Target, a nonstructural protein from Microvirus sp. (possibly one domain of it): MKKLYAIIDTASTLIIGGVHVFAHDAAAIRFFGDLVGDPQTMMGRHPNDHNLLALASLDEETGELLTDGCPSVVVTGAALKASQQQAQEQAERSNG

Starting binder, a nanobody (VHH): EVQLVESGGGLVQAGGSLRLSCVASGIAIRNHDMAWYRQPPGNERDWVATIMPFITAYADSVKGRFTVSRDNAKNTLYLQMNSLEPEDTATYYCWDEDSKIWGQGTLVTVSS

The site was largely helical. Binder W47, T50 and A57 rested against target A26, with W47 also reaching H24, while binder M52 covered target A26, I29 and R30. Binder D33 and D98 formed salt bridges with target R30, and binder F54 lay against target L80, S83 and Q84.

Residues are numbered sequentially along each chain, not by an antibody scheme. Each candidate carried binder mutations made on the incumbent, the best design up to that point. All structures, and all gains and losses, were computed rather than measured.

## Candidate 1

F to L at position 54 in CDR2, with E to R at position 97 in CDR3, gave a predicted gain. The pose shifted: L54 met target A82 instead of L80, S83 and Q84, and binder N31 gained a hydrogen bond to target Q86 and contact with Q90. Yet R97 brought a positive charge near target R30, and binder D33 lost its salt bridge there. The new pose may have outweighed these costs. Both mutations were carried forward.

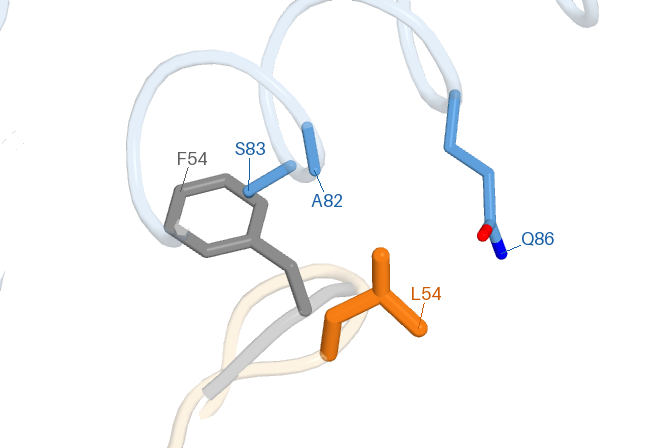
F to L at position 54 near target A82, S83 and Q86, with the old binder laid onto the new pose (old side chain gray, new orange, target residues blue). These views use one predicted model apiece and draw its polar contacts as dashes; the text goes by what most predictions agree on, which may be fewer bonds.

## Candidate 2

With Y to P at position 58 and R to Y at position 97, predicted affinity fell sharply. Y58 had only grazed target D25, and R97 had sat near the like-charged target R30. No reliable pose emerged to explain the loss, although proline may have distorted the strand at the end of CDR2. The incumbent stayed.

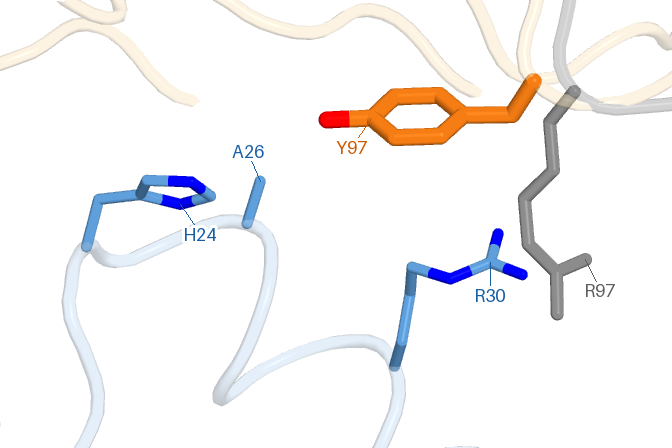
R to Y at position 97, with target H24, A26 and R30.

## Candidate 3

D to E at position 33 in CDR1 and P to N at position 53 in CDR2 made predicted binding stronger. D33 had lacked a steady partner, whereas E33, longer by a methylene, formed a salt bridge with target R30. P53 had lain against target S83 and Q86; the amide side chain of N53 hydrogen-bonded to both and touched A87. Binder M52 gained a backbone hydrogen bond to target S83, while binder N31 moved from target Q86 and Q90 to A87. Either mutation could have helped, and the pair entered the incumbent.

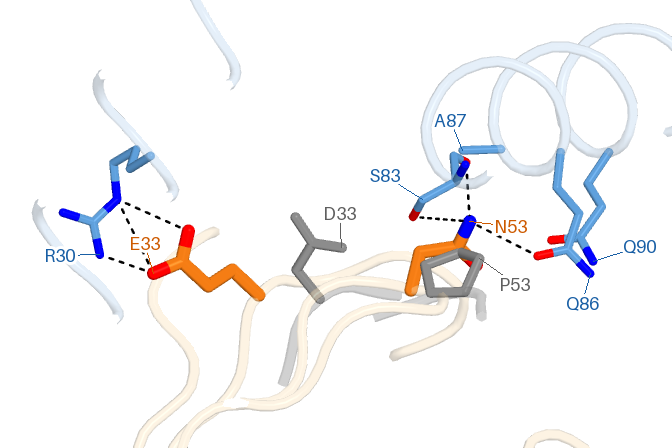
P to N at position 53 and D to E at position 33, with target R30, S83, Q86, A87 and Q90.

## Candidate 4

N to E at position 53 and L to P at position 54 brought a large predicted loss. In the incumbent, both positions contacted target S83 and Q86, with L54 making a backbone hydrogen bond to S83. The candidate could not be placed with confidence. Glutamate cannot donate hydrogen bonds as asparagine does, and proline restricts the backbone, so either might have unsettled the loop. Neither was kept.

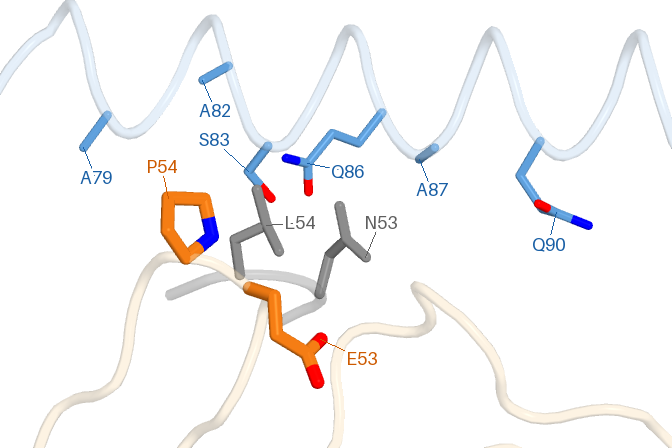
N to E at position 53 and L to P at position 54, with target A79, A82, S83, Q86, A87 and Q90.

## Candidate 5

After E to Q at position 33 and M to V at position 52, predicted binding was far weaker. Glutamine lacked the charge that had paired E33 with target R30, and the shorter valine may not have reached target I29 as M52 had. With no dependable pose, both explanations remained inferences. The incumbent held.

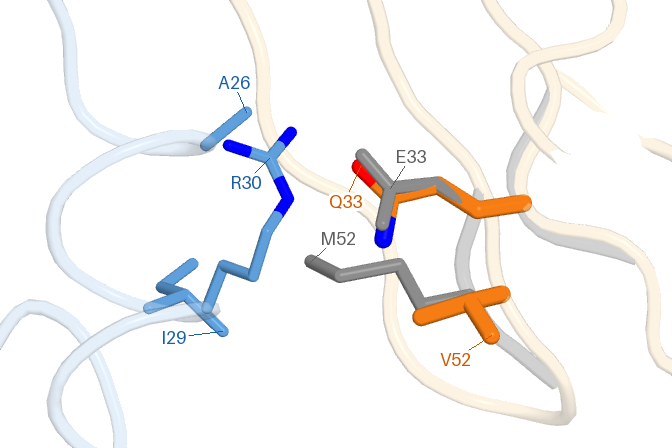
E to Q at position 33 and M to V at position 52, laid onto the earlier design's pose, with target A26, I29 and R30.

## Candidate 6

Pairing E to Q at position 33 with Y to M at position 58 produced a steep fall in predicted affinity. Again the binder had no convincing placement. Because Y58 had scarcely met target D25, removing the charge that faced target R30 was the likelier cause, though Y58 may have mattered within the binder itself. The candidate was dropped.

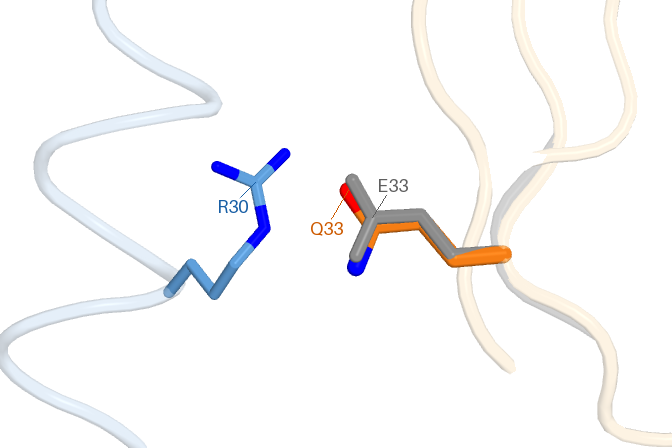
E to Q at position 33, laid onto the earlier design's pose, with target R30.

## Candidate 7

I to G at position 55 and A to V at position 57, both in CDR2, led to a large predicted loss. I55 had nestled among target I29, V75, A79 and S83, a mostly nonpolar patch that glycine had no side chain to fill. A57 had only brushed target D25, A26 and I29. Lost packing was a plausible cause, but no trustworthy pose was available to confirm it. The incumbent remained.

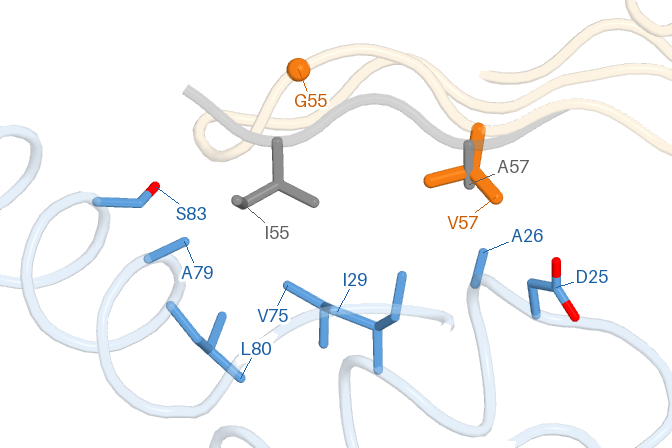
I to G at position 55 and A to V at position 57, with target D25, A26, I29, V75, A79, L80 and S83.

## Candidate 8

Predicted affinity dropped steeply with L to G at position 54 and R to L at position 97. L97 kept contact with target R30 without the charge repulsion. G54, however, hardly touched target S83, where leucine had made a backbone hydrogen bond and covered both S83 and Q86. Hydrogen bonding by binder M52 and N53 also changed. A more flexible loop with less contact probably cost more than neutralizing position 97 returned, and both mutations were discarded.

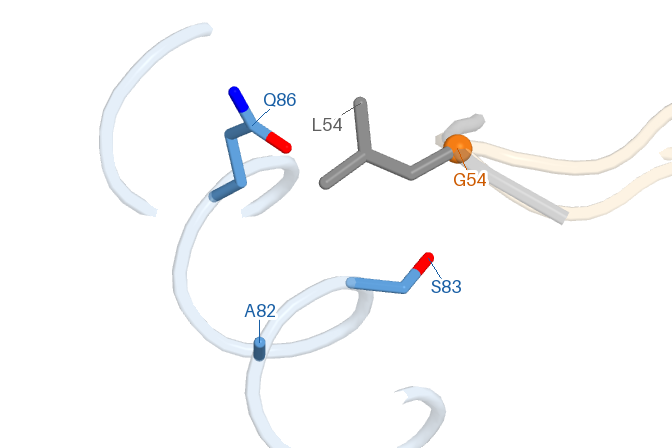
L to G at position 54, with target A82, S83 and Q86.

## Candidate 9

I to V at position 55, together with Y to W at position 58, left predicted binding much weaker. The smaller V55 kept target I29 and V75 and touched L80, but lost A79 and S83. W58 stayed as peripheral to target D25 as tyrosine had been. Salt bridges from binder D60 to target K3 and from binder K63 to target D25 disappeared. Valine may have underfilled the patch, though tryptophan could also have contributed. The incumbent was retained.

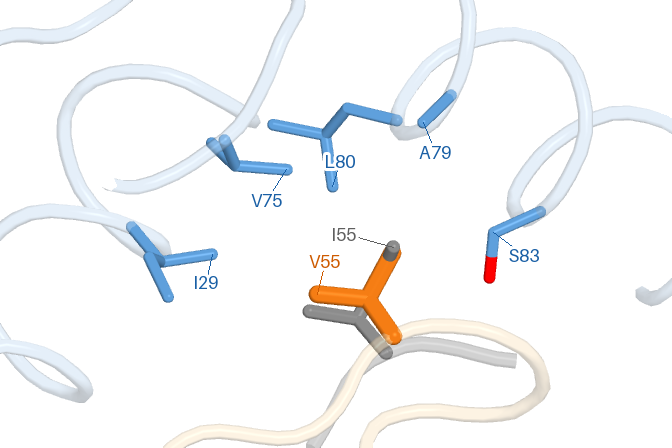
I to V at position 55, with target I29, V75, A79, L80 and S83.

## Candidate 10

T to F at position 50 in CDR2 and N to H at position 53 resulted in a large predicted loss. F50 extended from target A26 to I29, while binder M52 lost its contact with I29, suggesting that the ring crowded it out. H53 lay against target S83 and A87 without asparagine's hydrogen bonds. Neither mutation was adopted.

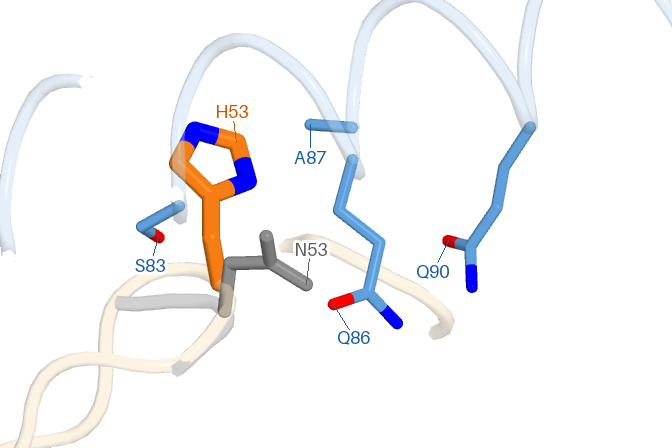
N to H at position 53, with target S83, Q86, A87 and Q90.

## Candidate 11

With E to L at position 33 and R to Q at position 97, predicted binding weakened greatly. Both positions had faced target R30, E33 with an opposite charge and R97 with a like one. No credible pose was found, but relieving the repulsion apparently could not make up for replacing the salt bridge partner with a hydrocarbon. The incumbent stood.

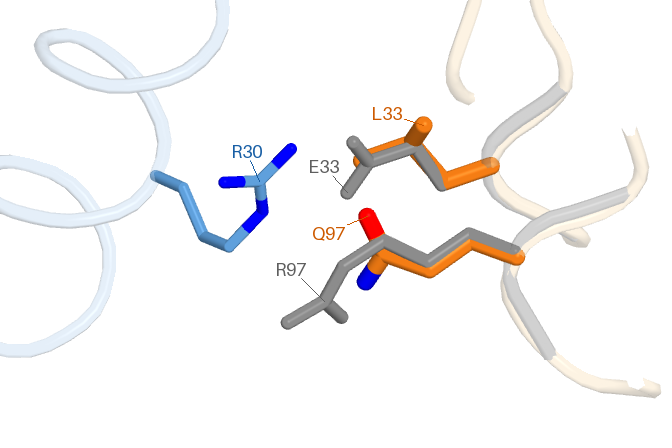
R to Q at position 97 and E to L at position 33, laid onto the earlier design's pose, with target R30.

## Candidate 12

I to L at position 55 and R to D at position 97 lowered predicted affinity sharply. D97 turned the repulsion with target R30 into a salt bridge, which would normally help. L55 touched target V75, L80 and S83 but lost I29 and A79. Since leucine matches isoleucine in size and branches differently, the patch may have been sensitive to shape. The pair was rejected.

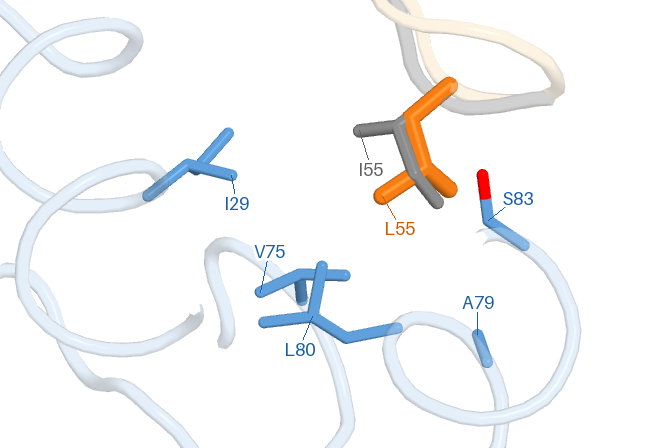
I to L at position 55, with target I29, V75, A79, L80 and S83.

## Candidate 13

M to L at position 34 in CDR1 and R to E at position 97 raised predicted affinity. Neither residue at position 34 had a steady target contact. Glutamate, the starting residue at position 97, had originally only skimmed target R30, but now it lay against it and formed a salt bridge. Binder M52 added contact with target A26, while binder N53 gave up its hydrogen bonds to target S83 and Q86, which suggested they were dispensable. The charge reversal was the likelier source of the gain, although an internal effect of L34 was possible. This candidate became the incumbent.

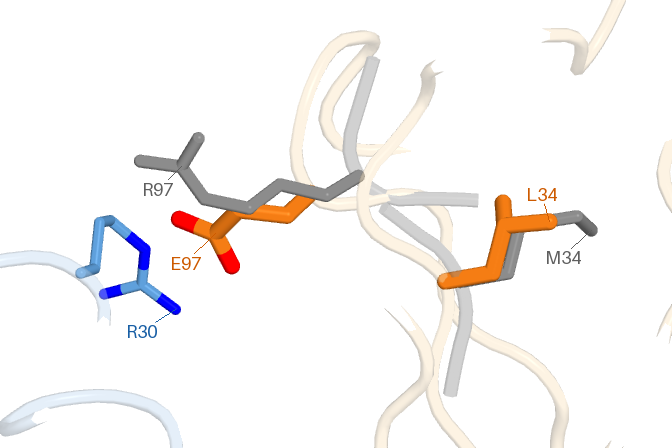
R to E at position 97 and M to L at position 34, with target R30.

## Candidate 14

A large predicted loss followed L to Y at position 54 and I to P at position 55. Y54 left target S83 and Q86 for R30 and L80. P55 kept only target L80, giving up I29, V75, A79 and S83. Binder M52 and N31 lost their hydrogen bonds to target S83 and A87, respectively. The bulky ring and rigid proline seemed to have unseated CDR2, and the incumbent was unchanged.

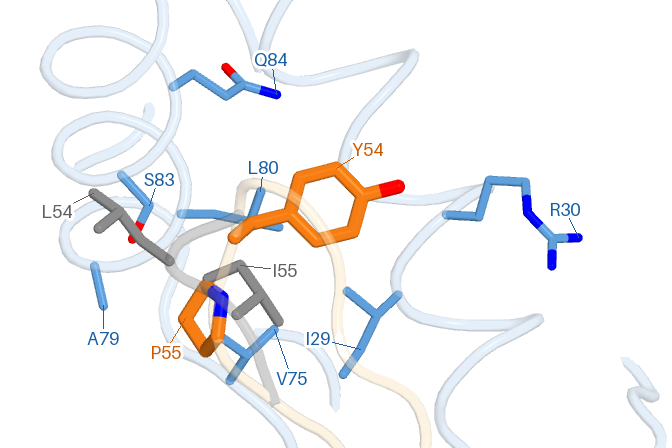
L to Y at position 54 and I to P at position 55, with the old binder laid onto the new pose and target I29, R30, V75, A79, L80, S83 and Q84.

## Candidate 15

R to D at position 30 in the binder's CDR1, with M to S at position 52, made predicted binding far weaker. The binder's R30 had been at the fringe, near target Q90 and S94, whereas M52 had covered target A26 and I29. Small, polar serine was a poor substitute for that nonpolar contact, but the pose was too uncertain to assign a cause. Both mutations were set aside.

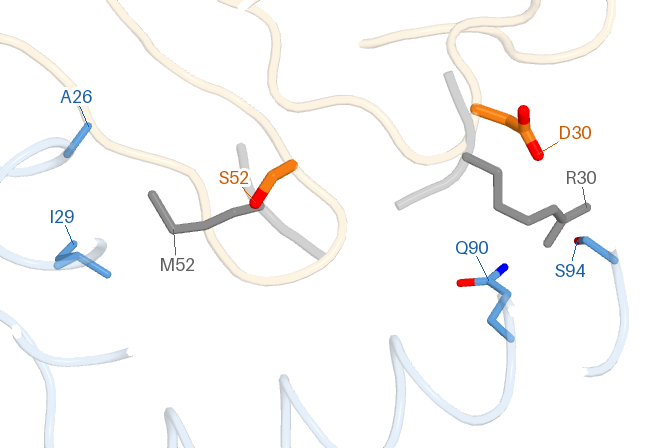
M to S at position 52 and R to D at binder position 30, with target A26, I29, Q90 and S94.

## Candidate 16

Predicted affinity fell with T to E at position 50 and N to T at position 53. E50 kept contact with target A26 and added a salt bridge to R30, and T53 touched target Q86 as well as A87. Binder M52, however, lost its backbone hydrogen bond to target S83. The contacts did not clearly explain the loss, though another acid near binder E33 and E97 may have crowded negative charge. The incumbent was kept.

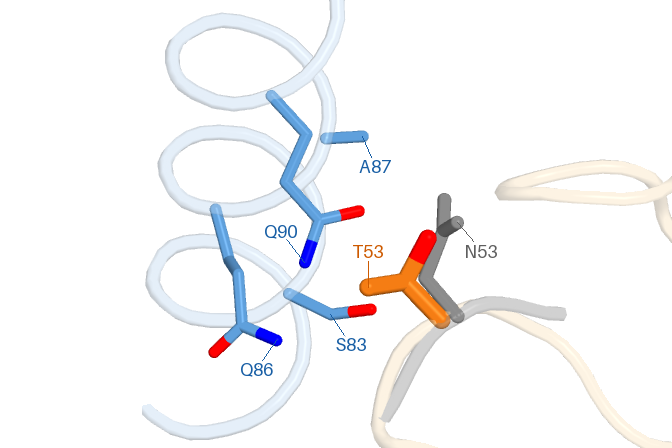
N to T at position 53, with target S83, Q86, A87 and Q90.

## Candidate 17

E to Y at position 33 and N to I at position 53 gave a large predicted loss. I53 touched target A87 just as asparagine had, but Y33 made no steady target contact. Binder K63 gained a salt bridge to target D25 while approaching the like-charged target K3. Losing the salt bridge from position 33 to target R30 was the most evident cost, and the candidate was not adopted.

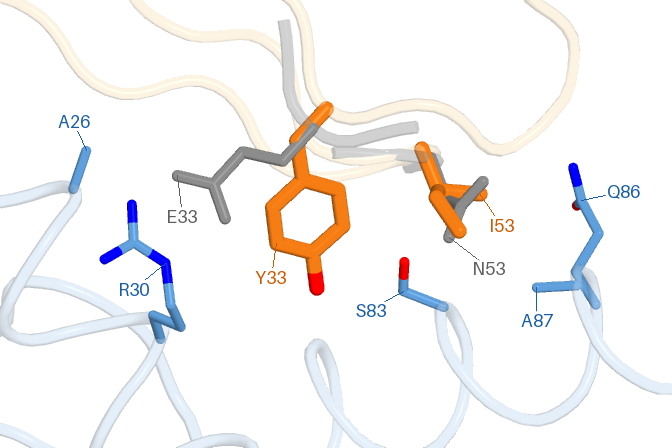
N to I at position 53 and E to Y at position 33, with target A26, R30, S83, Q86 and A87.

## The final design

Candidate 13 was the best overall, with a confidently modelled interface and a large predicted gain over the start. Its net mutations were D to E at position 33, M to L at position 34, P to N at position 53 and F to L at position 54.

Final sequence: EVQLVESGGGLVQAGGSLRLSCVASGIAIRNHELAWYRQPPGNERDWVATIMNLITAYADSVKGRFTVSRDNAKNTLYLQMNSLEPEDTATYYCWDEDSKIWGQGTLVTVSS

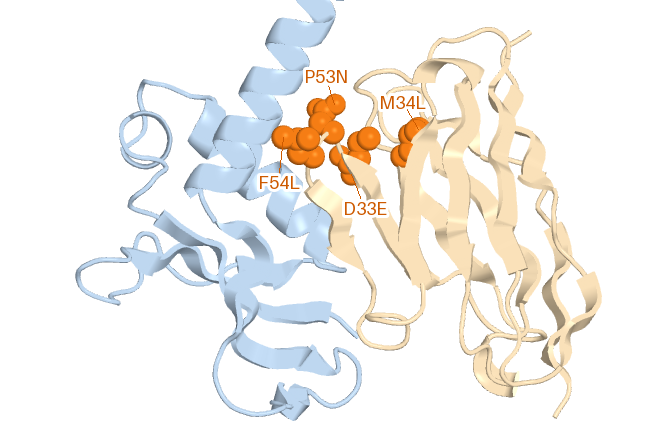
The whole final complex, with the target pale blue, the binder pale orange and side chains that differ from the start as orange spheres.

## What the predictions favored

Because mutations came in pairs, each single-position preference was an inference. The predictions favored glutamates at binder positions 33 and 97, both paired with target R30. Every candidate that removed the acid at position 33 suffered a large predicted loss.

CDR2 supplied most of the nonpolar contact. The favored residues were methionine at position 52 over target A26 and I29, leucine at position 54 against target S83 and Q86, and isoleucine at position 55 among target I29, V75, A79, L80 and S83. Backbone hydrogen bonds from binder M52 and L54 to target S83 accompanied this packing. At the edges, binder N31 and N53 met target A87, the small T50 and framework W47 rested on target A26, and framework Y37 hydrogen-bonded to target H24.

The predictions argued against glycine or proline at positions 54 and 55, even conservative replacements for I55, shorter side chains at position 52, and a ring or an extra acid at position 50. They favored complementing the charge of target R30 while preserving the close fit of CDR2.